# Reading a minibinder's interface with a UPF0102 protein

The binder covers one face of a helix on the bacterial UPF0102 protein A2278_06070, along with neighbouring loops and part of a strand. This surface mixes hydrophobic side chains with lysines, arginines and exposed backbone. All structures and outcomes here are computed predictions, and real binding may differ.

Target: MPDTRGVGGLGEKIASDFLKKSGYRVIEKNFRSRYGEIDIIALDGQDIVFVEVKLRNNLSFGSGREAVSPAKQLRIIKSAVDYIKKKSLEGRNVRFDVIEVCGRRDTVEHIKSAFGSSRLYTL

Starting binder, 65 residues: MRRDDDEDDDEIIKIAIELMEIIIELLKDLRKPGRRPRNPRAYDSRMRFIAQILNALLRVLRRAA

Predicted structure:
Amino acid sequence: MPDTRGVGGLGEKIASDFLKKSGYRVIEKNFRSRYGEIDIIALDGQDIVFVEVKLRNNLSFGSGREAVSPAKQLRIIKSAVDYIKKKSLEGRNVRFDVIEVCGRRDTVEHIKSAFGSSRLYTL
Amino acid sequence: MRRDDDEDDDEIIKIAIELMEIIIELLKDLRKPGRRPRNPRAYDSRMRFIAQILNALLRVLRRAA
Repeated sequence: MPDTRGVGGLGEKIASDFLKKSGYRVIEKNFRSRYGEIDIIALDGQDIVFVEVKLRNNLSFGSGREAVSPAKQLRIIKSAVDYIKKKSLEGRNVRFDVIEVCGRRDTVEHIKSAFGSSRLYTL
Repeated sequence: MRRDDDEDDDEIIKIAIELMEIIIELLKDLRKPGRRPRNPRAYDSRMRFIAQILNALLRVLRRAA
């Protein structure tokens, strides 16, 4: 009975289930590094996706696009680099997503490439 | 003289330095035959990874400035 009442625990389960239904393969949850924690790590085809889960009540402060502070973005990026090197996943594209979970509405908003990404064009 | 925002800037700078060190390490590996990915697709993926880290770092540093 690993049901725990944590602010992030239920939201992370909802986000993980949403990703699985969306065709992602969830490969890690709550990966911890020296600089922080990554809530969910998943594969989306060729992409390795690092997901920050945010639990919101109906009225979020701003959009999810701006909710992750610069310092936290860097911590997530550093942790992702550490994970990729540890697991020898350098061959995949890297993506950083935010999933917002609104418990009152039981809704999920998936913001793909929320930070730290750009299209890798020669242009 | 100290300001309240110095703590966030210092942490951002520390992480940025560590990311820059990793970028340099990854770039050096691409130049060395024994460390360079042999598959052309893997080489391109490594270059994209480095570019993604650089772009993310740039965006965060620009917002902090």

The binder's first helix lies along the target's Leu74, Arg75, Lys78 and Lys85, while its second reaches Ile77, Val81, Ile84, Val94 and the loop around Gly116. Each trial edits the incumbent, the best design so far, and is compared with it.

## 1. Ala65→Gln

With Ala65→Gln, the predicted interface is about as good as the incumbent's. Neither side chain at the binder's C-terminus makes a lasting contact with the target, and the starting design stays.

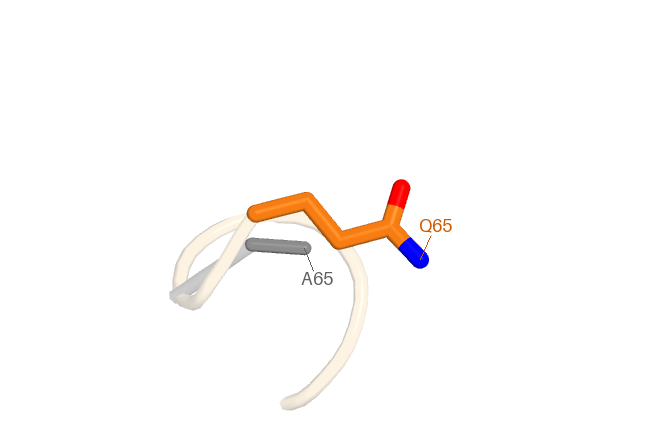
Ala65→Gln, with the old binder overlaid on the new pose, the old side chain gray and the new orange; target residues, blue in the close-ups, are too distant to appear. Dashes in these pictures mark polar contacts in a single prediction; some don't hold up in repeat predictions, and the text doesn't count them.

## 2. Glu11→Ala/Leu19→Lys/Arg46→Lys

Carrying Glu11→Ala/Leu19→Lys/Arg46→Lys, the modelled complex appears far less stable. No reliable pose emerges. Previously, binder Glu11 pairs with target Arg75, Leu19 rests against target Ile77 and Lys78, and Arg46 only grazes target Glu90. Lost charge pairing and a lysine at a hydrophobic contact could both contribute.

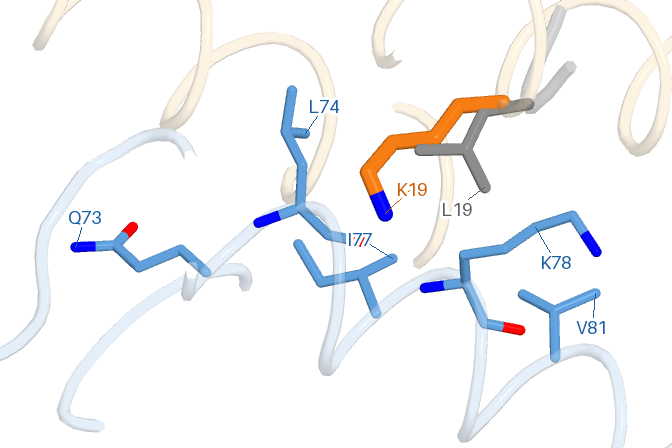
Leu19→Lys, overlaid on the earlier pose, near target Leu74, Ile77 and Lys78.

## 3. Ile15→Glu

The binding prediction for Ile15→Glu is a large gain. In the first helix, isoleucine lies against the target's Tyr35, Leu74 and Arg75. Glutamate keeps the Leu74 contact and forms a salt bridge with target Lys78, suggesting that an acid suits this basic neighbourhood.

The binder also shifts: its Ser45 gains a hydrogen bond to target Asn93, while its Glu11 and Glu18 lose their bonds to target Arg75 and Tyr35, respectively. Glu15 is carried forward.

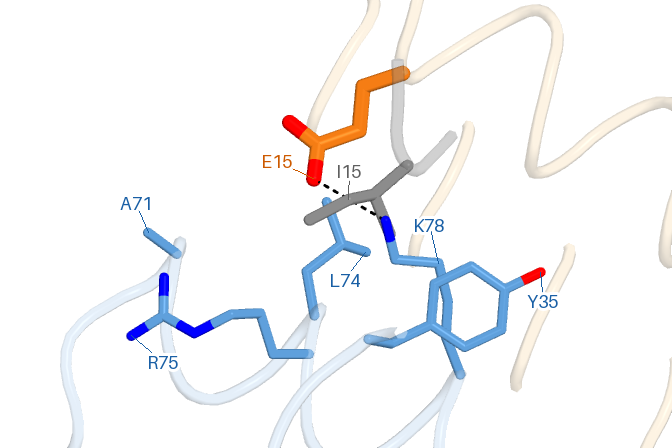
Ile15→Glu among target Tyr35, Leu74, Arg75 and Lys78.

## 4. Arg46→Met/Phe49→Ala

Arg46→Met/Phe49→Ala is expected to reduce binding sharply. The binder's placement becomes uncertain. In the incumbent's second helix, Arg46 touches target Glu90 and Phe49 covers target Val81, Ile84 and Val94. Alanine probably leaves that hydrophobic patch underfilled, although the methionine may contribute too.

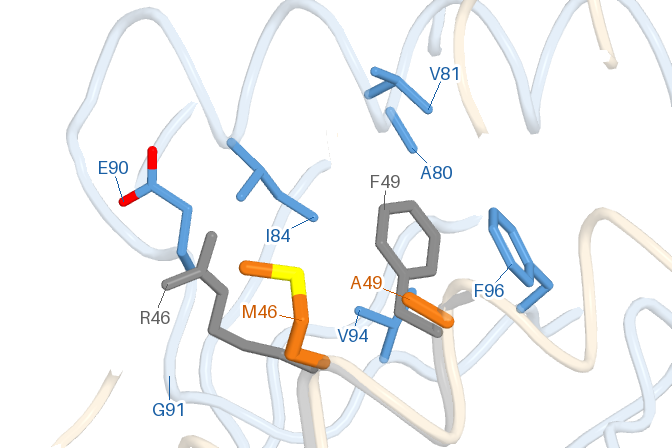
Phe49→Ala and Arg46→Met, overlaid on the earlier pose, near target Val81, Ile84, Glu90 and Val94.

## 5. Gln52→Leu/Asn55→Asp/Leu58→Asp

With Gln52→Leu/Asn55→Asp/Leu58→Asp, the predicted interface is far worse. It has no dependable geometry. Beforehand, binder Gln52 hydrogen-bonds to the target backbone at Val94 and Gly116, Asn55 does so at Ser117, and Leu58 brushes target Leu120. A leucine side chain cannot form such bonds, one plausible cause among three edits.

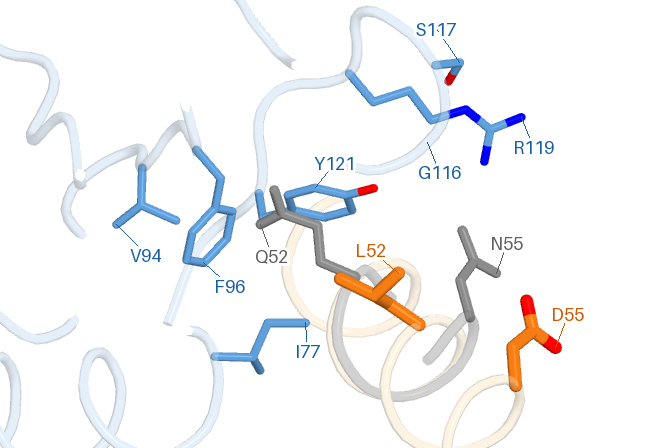
Gln52→Leu and Asn55→Asp near target Val94, Gly116 and Ser117.

## 6. Ala42→Leu/Arg46→Gln

The complex carrying Ala42→Leu/Arg46→Gln is predicted to be about as stable as the incumbent's. Binder position 42 trades target Gly91 for Glu90, and Gln46 keeps arginine's contact with Glu90. The binder's Ser45 loses its bond to target Asn93. This edge seems tolerant, and neither edit is kept.

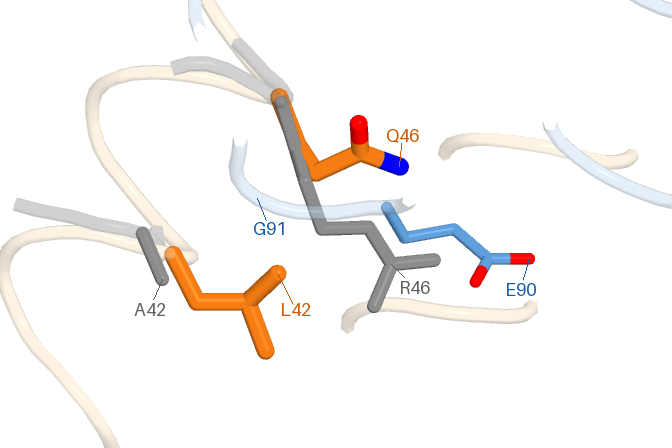
Ala42→Leu and Arg46→Gln beside target Glu90 and Gly91.

## 7. Glu18→Asp/Leu19→Phe/Gln52→Met

For Glu18→Asp/Leu19→Phe/Gln52→Met, the computed change in binding is a large loss. Binder Asp18 preserves the salt bridge to target Lys78, and Phe19 adds target Ile77 to leucine's contacts. Met52, however, barely reaches the target and loses both of glutamine's backbone hydrogen bonds. That suggests position 52 matters, though the pose shifts and the edits cannot be separated.

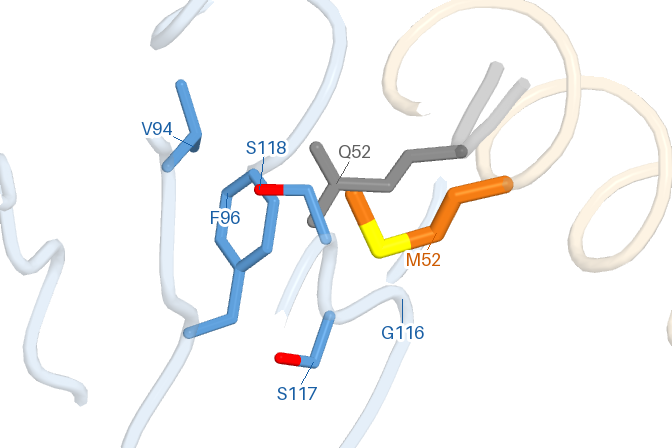
Gln52→Met near target Val94, Phe96, Gly116 and Ser117.

## 8. Glu18→Arg/Ala42→Leu

The Glu18→Arg/Ala42→Leu variant is predicted to bind much more weakly. No convincing pose is found. Binder Leu42, replacing an alanine beside target Gly91, is tolerated in trial 6. Suspicion therefore falls on Arg18, which replaces a salt bridge to target Lys78 with a potentially repulsive positive charge.

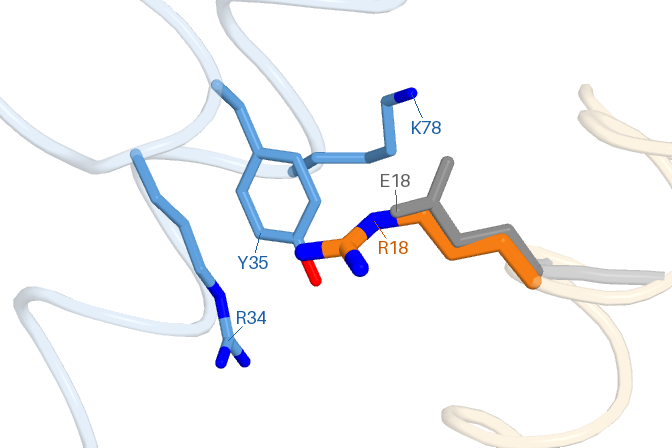
Glu18→Arg, overlaid on the earlier pose, near target Arg34, Tyr35 and Lys78.

## 9. Arg3→Asp

Arg3→Asp gives a predicted interface on a par with the incumbent's. This position near the binder's N-terminus has no persistent target contact with either charge, and the edit is dropped.

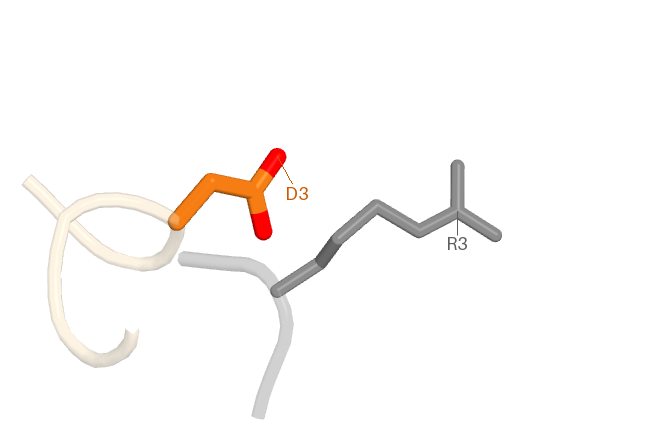
Arg3→Asp, with the old binder overlaid on the new pose and no target residue close enough to draw.

## 10. Glu18→Ala

Carrying Glu18→Ala, the modelled complex appears less stable. The binder's salt bridge from this position to target Lys78 disappears, and alanine makes no replacement contact. This single edit supports the value of an acid here.

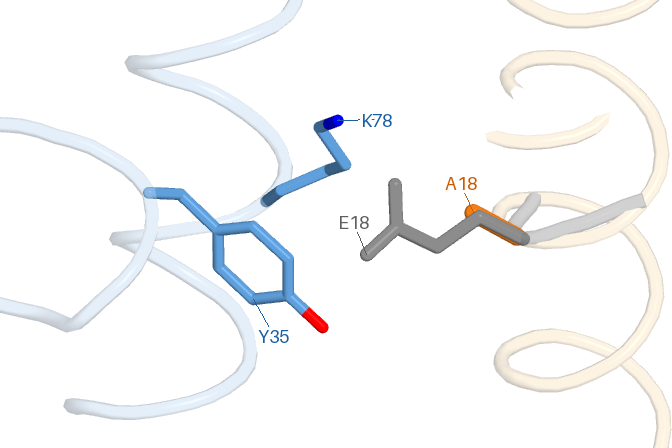
Glu18→Ala near target Tyr35 and Lys78.

## 11. Ile22→Gln/Val60→Ile

The binding prediction for Ile22→Gln/Val60→Ile is a gain. Binder Gln22 retains isoleucine's contacts with target Lys78 and Val81, adds Tyr35, and hydrogen-bonds to Asp82 and the Lys78 backbone. On the second helix, Ile60 extends valine's contact with target Leu74 to Pro70 and Gln73.

The pose shifts, restoring binder Glu11's salt bridge to target Arg75 but breaking binder Glu25's to target Lys85. Either the new hydrogen bonds or the fuller packing could help, and both edits are carried forward.

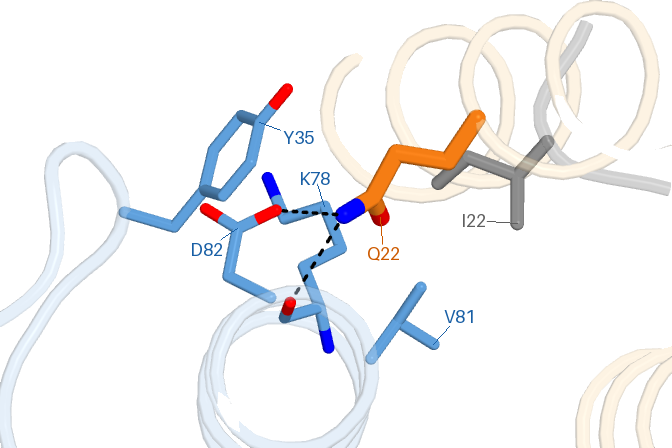
Ile22→Gln among target Tyr35, Lys78, Val81 and Asp82.

## 12. Glu15→Gln/Arg46→Ala/Arg48→Ser

Glu15→Gln/Arg46→Ala/Arg48→Ser is expected to reduce binding. In the incumbent, binder Glu15 now bridges both target Arg75 and Lys78. Glutamine packs similarly but offers only a hydrogen bond to Lys78. Binder Ala46 also gives up a salt bridge to target Glu90, and Ser48 loses touch with target Leu123. The missing charge pairs are a reasonable explanation.

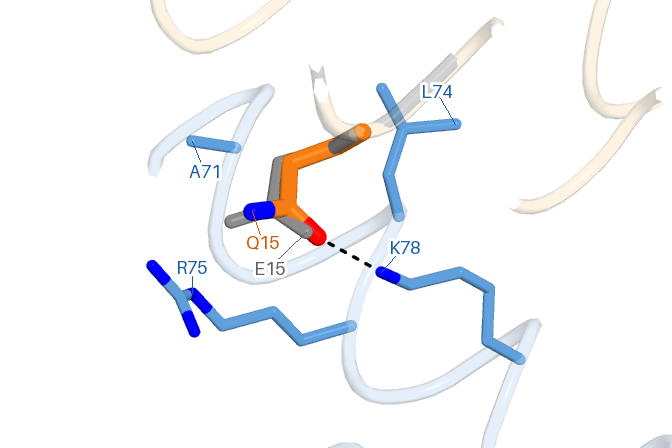
Glu15→Gln among target Ala71, Leu74, Arg75 and Lys78.

## 13. Glu18→Ile/Leu26→Gln/Asn55→Gln

With Glu18→Ile/Leu26→Gln/Asn55→Gln, the predicted interface is much poorer. Binder Ile18 still touches target Tyr35 and Lys78 but cannot form a salt bridge. Gln26 loses leucine's contact with target Lys85, while Gln55 moves from skimming target Ser117 and Arg119 to resting on Leu120.

The binder shifts, separating its Glu11 from target Arg75 and bringing its Asp29 near the like-charged target Glu90. Losing the acid at 18 probably explains only part of the decline.

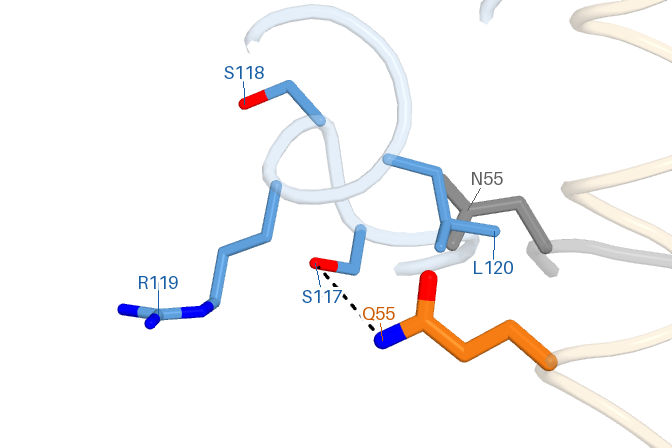
Asn55→Gln near target Ser117, Arg119 and Leu120.

## 14. Met1→Asn

With Met1→Asn, the modelled complex appears about as stable as before. The binder's first residue holds no steady contact in either form, so the incumbent stays.

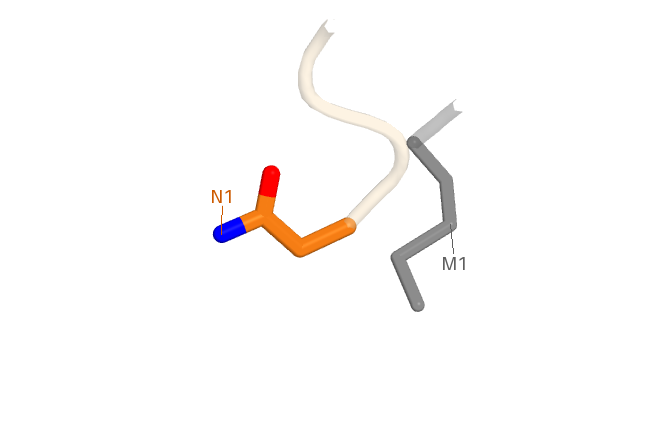
Met1→Asn, with the old binder overlaid on the new pose and no target residue in range.

## 15. Asp29→Met/Phe49→Leu

The computed effect of Asp29→Met/Phe49→Leu on binding is a large loss. The pose is left unresolved. Methionine cannot reproduce binder Asp29's salt bridge to target Lys85, and leucine offers less bulk where Phe49 meets target Val81, Ile84, Glu90 and Val94. This trial alone cannot apportion the effect.

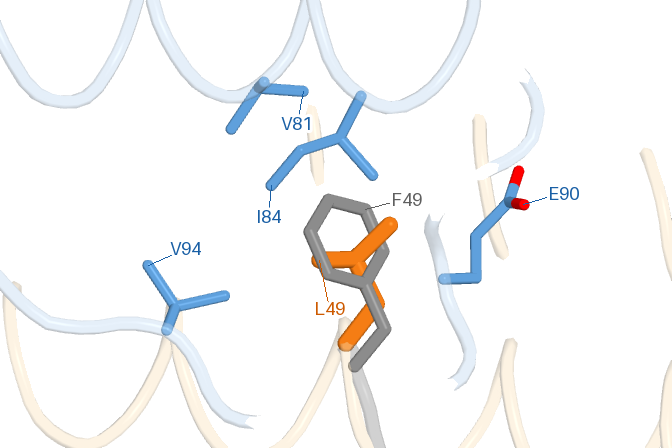
Phe49→Leu, overlaid on the earlier pose, near target Val81, Ile84, Glu90 and Val94.

## 16. Glu25→Gln/Ala42→Glu/Arg63→Asn

Glu25→Gln/Ala42→Glu/Arg63→Asn is predicted to improve binding. Binder Gln25 gains a faint contact with target Lys85, position 42 stays clear of the target, and Asn63 loses arginine's marginal contact with target Arg65.

Removing a positive charge near Arg65 might help, but the contacts do not really explain the gain. The binder's Arg46 even loses its salt bridge to target Glu90, and its Phe49 no longer touches target Val81 or Glu90. All three edits are carried forward.

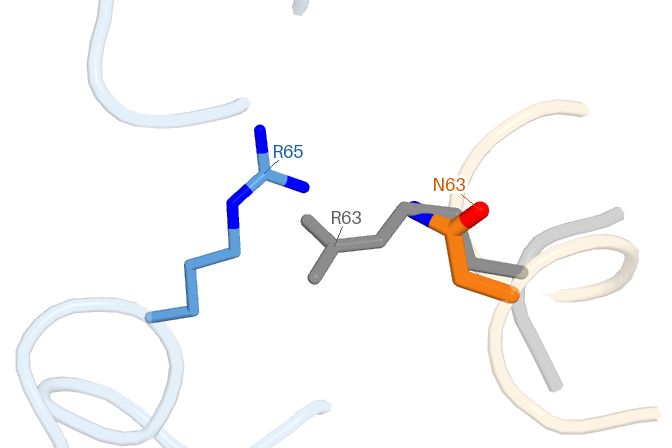
Arg63→Asn near target Arg65.

## 17. Gln22→Trp/Gln52→Met

With Gln22→Trp/Gln52→Met, the predicted interface falls far below the incumbent's. The binder finds no trustworthy placement. Its Gln22 hydrogen-bonds to target Asp82 and the Lys78 backbone, and its Gln52 to the target's Val94 backbone. Tryptophan may crowd the first site, while methionine cannot replace the amide at the second.

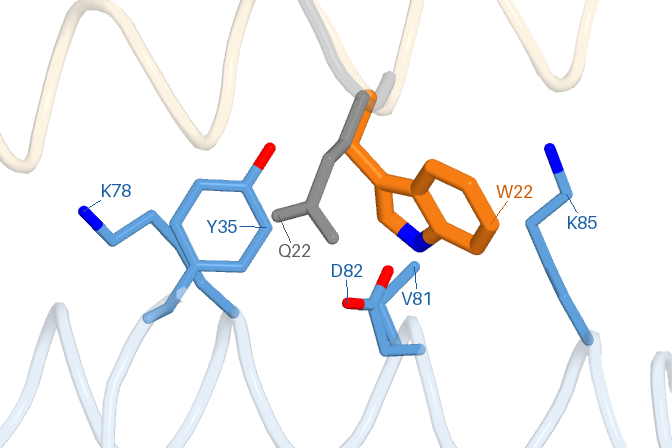
Gln22→Trp, overlaid on the earlier pose, near target Tyr35, Lys78, Val81 and Asp82.

## 18. Arg3→Asp/Phe49→Leu

Carrying Arg3→Asp/Phe49→Leu, the modelled complex appears about as stable as the incumbent's. Binder position 3 remains out of contact. Leu49 keeps target Ile84 and trades Val94 for Glu90, so an aromatic ring seems dispensable here. This points toward Asp29→Met as the problem in trial 15, although the incumbent has changed since then. Neither edit is kept.

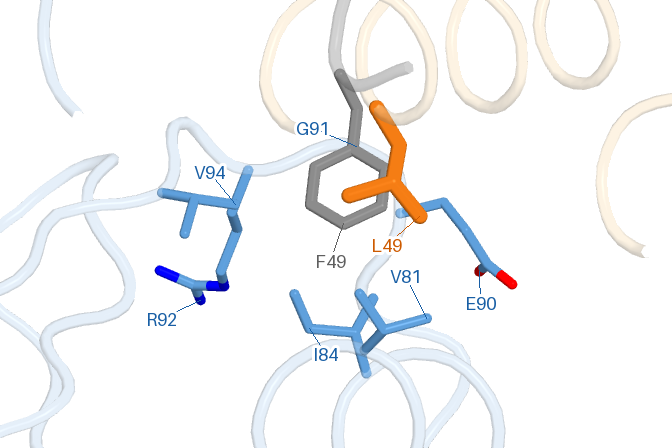
Phe49→Leu near target Ile84, Glu90 and Val94.

## The resulting design

The best design comes from trial 16 and carries Ile15→Glu/Ile22→Gln/Glu25→Gln/Ala42→Glu/Val60→Ile/Arg63→Asn. Its interface is confidently modelled and predicted to be far better than the starting one.

Final binder: MRRDDDEDDDEIIKEAIELMEQIIQLLKDLRKPGRRPRNPREYDSRMRFIAQILNALLRILRNAA

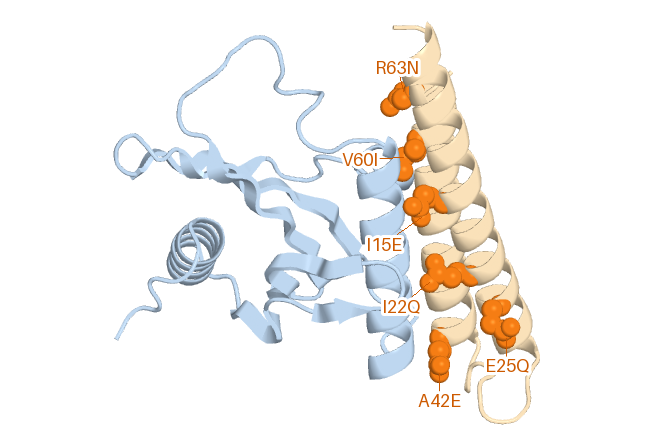
The whole final complex, with the target pale blue, the binder pale orange and side chains that differ from the start as orange spheres.

## What this target wants from a binder

The predictions favor acids along the binder's first helix. Glu15, facing target Arg75 and Lys78, and Glu18, facing Lys78, have support from single edits. Binder Glu11 and Asp29 pair with target Arg75 and Lys85, respectively, though their evidence comes from combined edits.

They also favor hydrogen-bonding amides at binder positions 22 and 52, where glutamines reach target Asp82 and the backbone at Lys78 and Val94. Hydrophobic side chains complete the interface: binder Leu19 and Ile53 against target Ile77, Leu26 against Val81, phenylalanine or leucine at 49 against Ile84, and Ile60 against Pro70 and Leu74.

The predictions argue against removing or reversing the charge at binder position 18. Less directly, they disfavor lysine at 19, tryptophan at 22, methionine at 29, alanine at 49 and hydrophobic replacements at 52. Edits at the binder's termini make little predicted difference.